Client: Which surface does this nanobody cover on its target, a BLUF domain-containing protein from Brevundimonas?

Target: MLYRVIYAAEALGATGTSVLSLAQILGVSERNNARDEITSRMLIHAGQVLQAAEGQRGDLDRLQKRLMADPRLGDLRILSDRPIISRSFTETMGLRRLSRGVADAVLAGRPLWELSPSQAEALLDDSSQPLSAVA

Starting nanobody: EVQLVESGGGLVQPGGSLRLSCTTSTSLSNIVMNGWYRQAPGKQRELVASITSDGTTAYADSMKGRFTISRDNARNTVFLEMNNLTTEDTAVYYCNAKVLESPTLESSYWGQGTQVTVSS

Consultant: It covers the target's helix around M68, the loop around P71, the strand G74 to I78, and a patch near L12. Numbering is sequential along each chain, not an antibody scheme. All structures and binding outcomes here are computed, not measured. Each variant is built on, and compared with, the running best.

Client: What does S50V/L105N do to affinity? The binder's S50, in CDR2, touches target P71; its L105, in CDR3, grazes target L76 and R77.

Consultant: It reduces predicted affinity. No reliable binding arrangement emerges, so contacts cannot explain why.

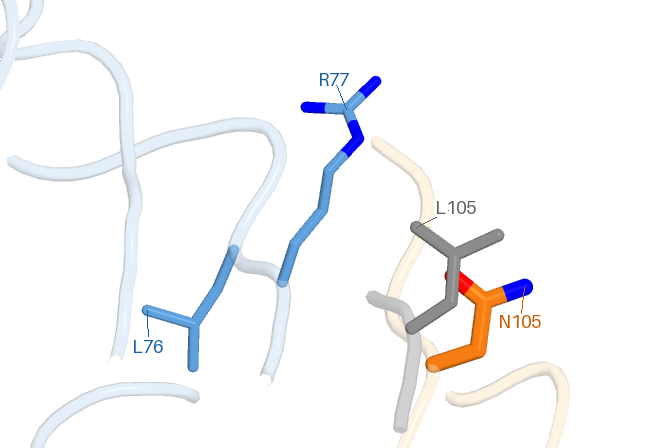
L105N overlaid on the earlier pose near L76 and R77, with the old side chain gray, the new orange and target residues blue. Throughout, dashed lines are the polar contacts of just the one model drawn; the text goes by what most predictions agree on, which may be fewer bonds.

Client: Would M33K/S50L strengthen the grip? The binder's M33, in CDR1, rests against target A69 and P71, and S50 also meets P71.

Consultant: No, the modelled grip weakens, and placement is uncertain. Charge or extra bulk may sit poorly beside proline's nonpolar ring.

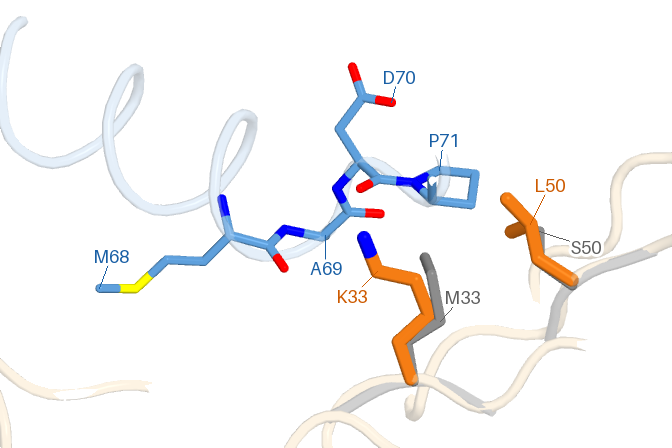
M33K/S50L overlaid on the earlier pose near target A69 and P71.

Client: Does M33F/K98R/E106D leave binding unchanged? Besides M33, it replaces two CDR3 residues: K98, which hydrogen-bonds to the target backbone at M68, D70 and L73, and E106, which touches M68 and pairs backbones with L76.

Consultant: No, predicted binding goes down. Without a dependable pose, I cannot single out a substitution.

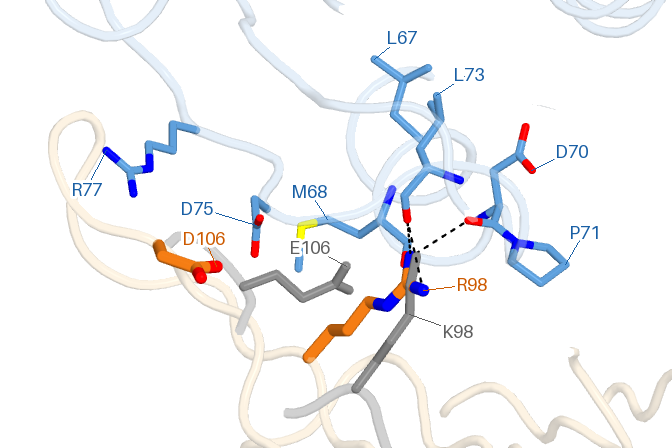
K98R/E106D near target M68, D70 and L73.

Client: Is M33L/S102N beneficial? M33 meets target A69 and P71, while S102, in CDR3, has no lasting contact.

Consultant: Yes, it is predicted to be beneficial and becomes the running best. L33 keeps P71 but loses A69; N102 makes no lasting contact either. Leucine may suit the proline, though the contacts show no obvious gain.

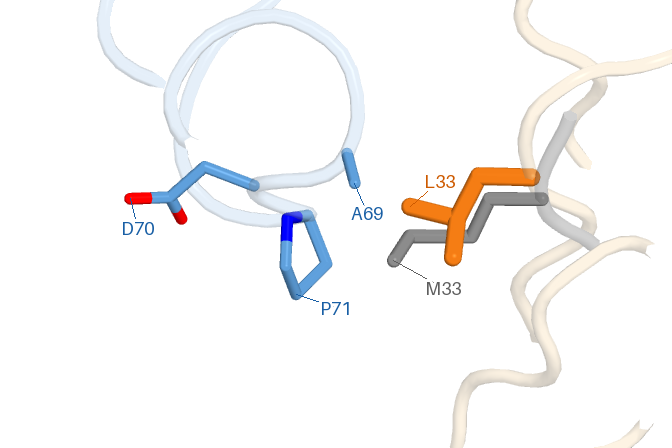
M33L beside target A69, D70 and P71.

Client: What happens with K98R/L105W/S108Y? K98 now also bonds to target L67's backbone, L105 leans on R77, and S108, in CDR3, has a backbone hydrogen bond with D75.

Consultant: Predicted affinity falls sharply, with no trustworthy pose. All three side chains grow, so crowding is plausible.

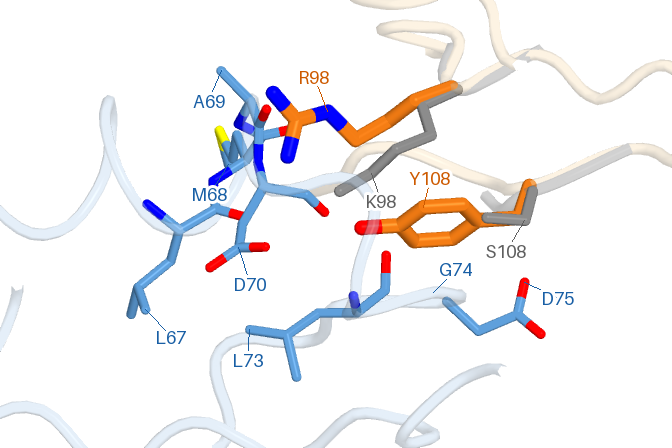
K98R/S108Y overlaid on the earlier pose near target M68, L73 and D75.

Client: If we make L33I/L100V/T104L, do we lose affinity? L33 touches target P71. In CDR3, L100 touches M68, and T104 lies against I78, pairing backbones with it.

Consultant: Yes, predicted affinity falls steeply, and the pose is unresolved. Isoleucine and valine branch close to the backbone and may fit differently from leucine.

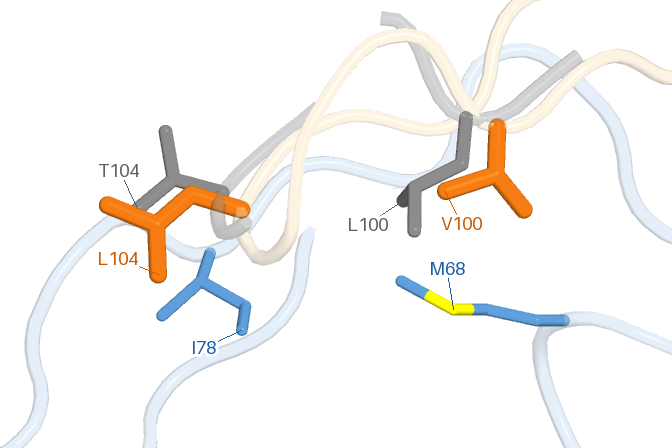
L100V/T104L beside target M68 and I78.

Client: What does E106M/S107K do? E106 holds target M68 and L76, while S107, in CDR3, only brushes D75.

Consultant: It raises predicted affinity greatly, giving a new running best. M106 keeps both contacts and K107 forms a salt bridge with D75. Binder L33 regains A69, and framework Q44 reaches target G13. Trading a negative charge for a positive one near acidic D75 probably helps, though neither substitution is tested alone.

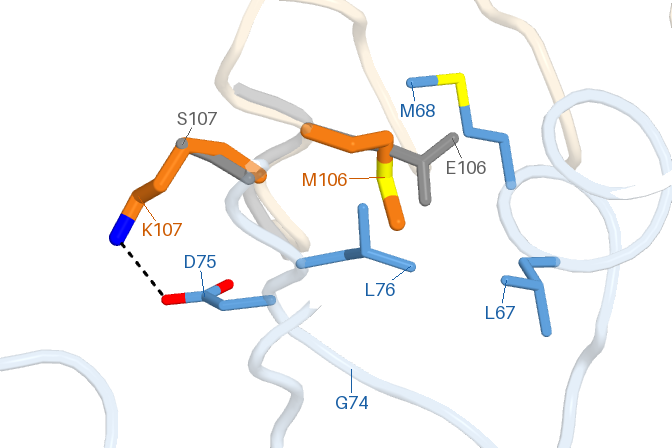
E106M/S107K near target M68, D75 and L76.

Client: Would A58N/L105Y/M106R strengthen the grip? A58, in CDR2, has no stable contact, L105 leans on target R77, and M106 holds M68 and L76.

Consultant: Yes, modelled binding strengthens, and this becomes the running best. Y105 lies against D75 and R77, hydrogen-bonding to both. R106 retains the old contacts and bonds to the backbone of L67, M68, L73 and G74; N58 skims P71. Arginine's several hydrogen-bond donors probably suit the carbonyls where the helix ends. Meanwhile K98 trades its M68 and D70 bonds for contact with P71, and K107 loosens from D75.

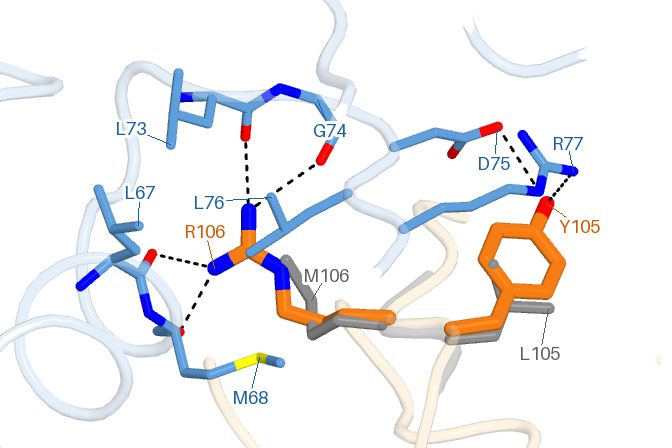
L105Y/M106R near target L67, M68 and the stretch from L73 to R77.

Client: Does Y105W/K107N leave binding unchanged? Y105 bonds to target D75 and R77, while K107 now just grazes D75.

Consultant: No, predicted binding goes far down, without a reliable pose. Losing tyrosine's hydroxyl or lysine's charge near D75 could be responsible.

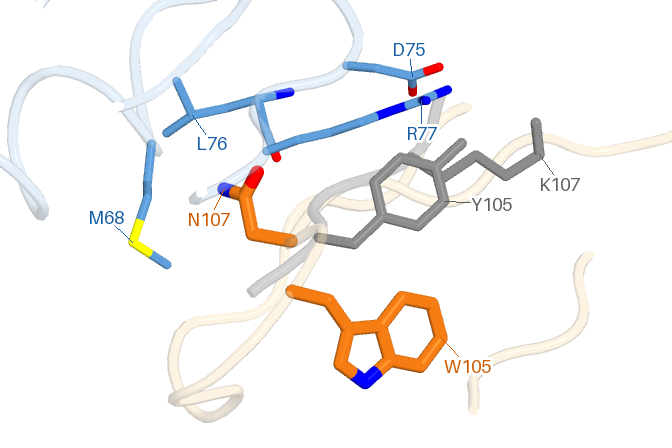
Y105W/K107N near target D75, L76 and R77.

Client: Is S50T/S108T beneficial? S50 touches target P71; S108 sits against G74 and keeps its backbone bond with D75.

Consultant: No, it is predicted to be strongly detrimental. Both threonines keep those contacts, and binder Q44 and K107 even gain bonds to target T17 and D75. The contacts do not explain the loss.

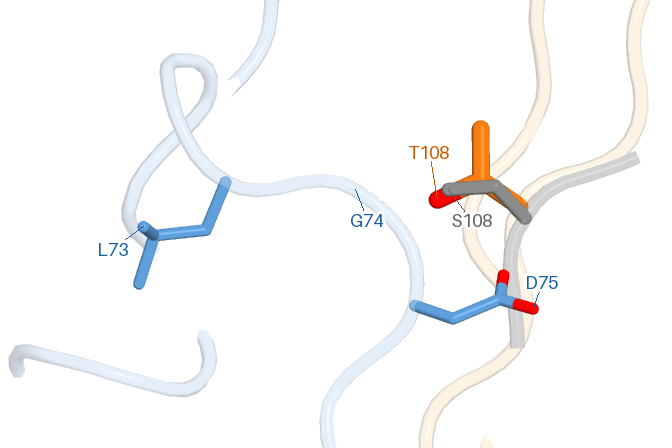
S108T beside target L73, G74 and D75.

Client: What happens with R106K/S108N? R106 bonds along the target backbone from L67 to G74, and S108 adjoins G74 and D75.

Consultant: Predicted affinity falls sharply. N108 adds bonds to G74 and D75, but K106 misses L73 and Y105 loses its bond to R77. Lysine may not span the site as arginine does.

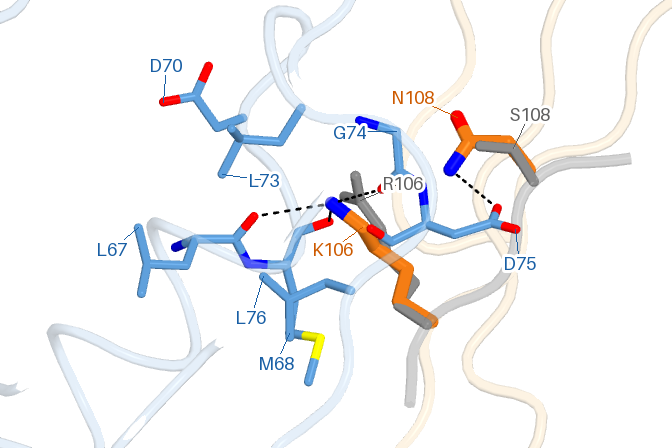
R106K/S108N near target L67, M68, L73, G74 and D75.

Client: If we make L33H/N58V/T104F, do we lose affinity? L33 touches target A69 and P71, N58 skims P71, and T104 pairs with I78.

Consultant: Yes, predicted affinity falls a long way. V58 and F104 keep their predecessors' contacts, but H33 loses P71. The K98 bond to L73 and the R106 bond to L67 also disappear, suggesting a disturbed fit around the loop.

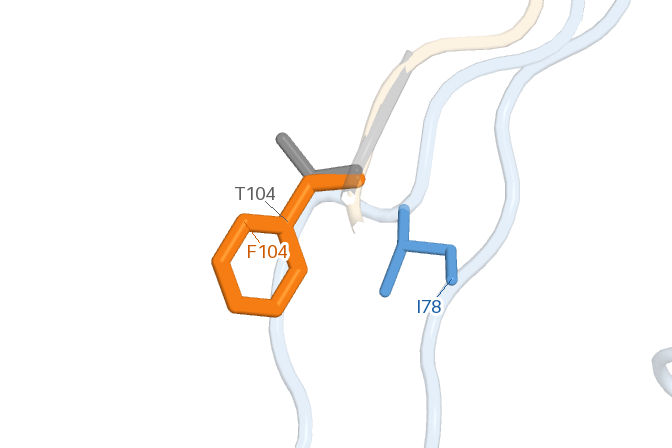
T104F beside target I78.

Client: What does L33M/N58I/R106M do? L33 and N58 both border target P71, while R106 bonds to the backbone on either side of it.

Consultant: It reduces predicted affinity greatly. M33 keeps its contacts and I58 settles against P71, but S50 and K98 lose touch with that proline. M106 cannot make arginine's side-chain hydrogen bonds, a likely cost despite gains at Q44 and K98.

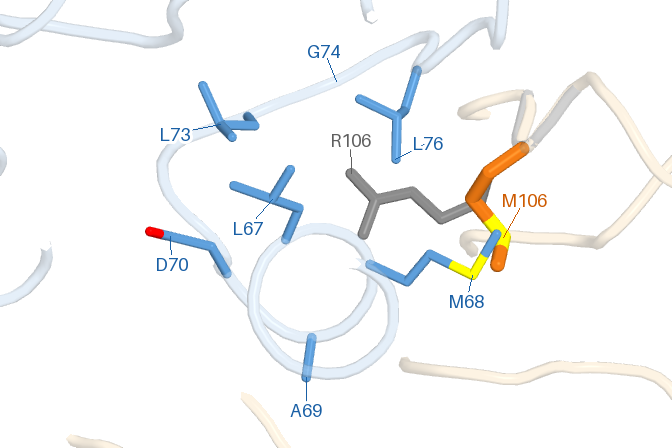
R106M near target L67, M68, L73, G74 and L76.

Client: Would L33M/S50N strengthen the grip? Both existing residues touch target P71, and L33 also reaches A69.

Consultant: No, predicted binding stays roughly level, so the running best stands. Both replacements keep those contacts. K107 regains its salt bridge, while K98, Y105 and R106 each lose a bond. This suggests L33M was not the previous variant's main problem.

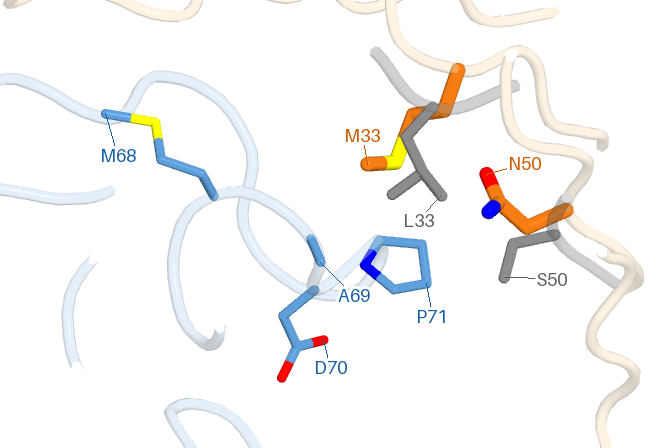
L33M/S50N beside target A69, D70 and P71.

Client: Does Y105M/S108F leave binding unchanged? Y105 bonds to target D75 and R77, and S108 lies against G74.

Consultant: No, predicted binding drops heavily, with no convincing placement. Methionine lacks tyrosine's hydroxyl, and phenylalanine may crowd G74.

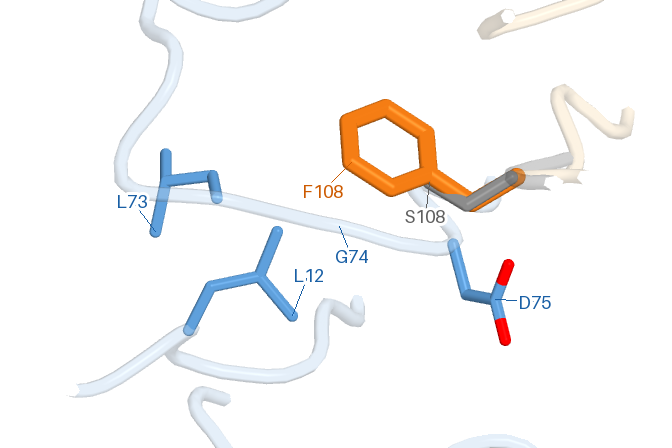
S108F near target L12, G74 and D75.

Client: Is T104F/R106W/S108R beneficial? T104 pairs with target I78, R106 bonds around the loop, and S108 adjoins G74 and D75.

Consultant: No, it is predicted to be highly detrimental. F104 keeps I78, W106 spreads over Q64, M68, L76 and I78, and R108 reaches L12 and the backbone of P71 and L73. The broader contact apparently cannot replace R106's hydrogen bonds, though the other substitutions may also cost something.

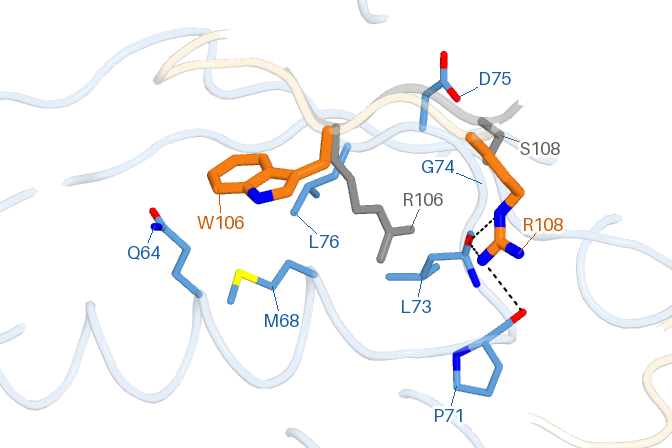
R106W/S108R near target Q64, M68, P71, L73 and L76.

Client: Which design is best overall?

Consultant: The one carrying M33L/A58N/S102N/L105Y/E106R/S107K. Its predicted binding is far better than the start's, with moderate confidence in the interface.

Final nanobody: EVQLVESGGGLVQPGGSLRLSCTTSTSLSNIVLNGWYRQAPGKQRELVASITSDGTTNYADSMKGRFTISRDNARNTVFLEMNNLTTEDTAVYYCNAKVLENPTYRKSYWGQGTQVTVSS

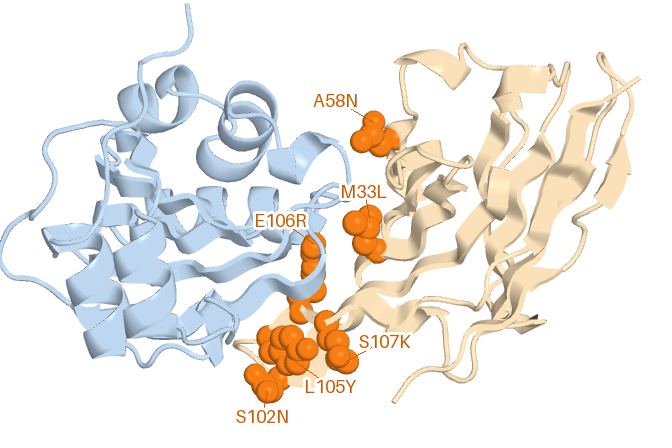
The final complex, with the target pale blue, the binder pale orange and side chains that differ from the start as orange spheres.

Client: What does this target want from a binder?

Consultant: The predictions favor a CDR3 running along the target's strand, with binder positions 104, 106 and 108 making backbone bonds to I78, L76 and D75. They favor arginine at 106 for the backbone around the loop, tyrosine at 105 for D75 and R77, and lysine at 107 near D75. Around target P71, they favor leucine or methionine at 33, serine or asparagine at 50, and the original K98. Binder L100 covers target M68, while framework Y37 and W110 cover L12.

They disfavor enlarging S108 or T104, replacing R106, arginine at 98, and valine, leucine or threonine at 50. Those substitutions always come in combination, so individual blame remains an inference, and extra contacts alone do not ensure better predicted binding.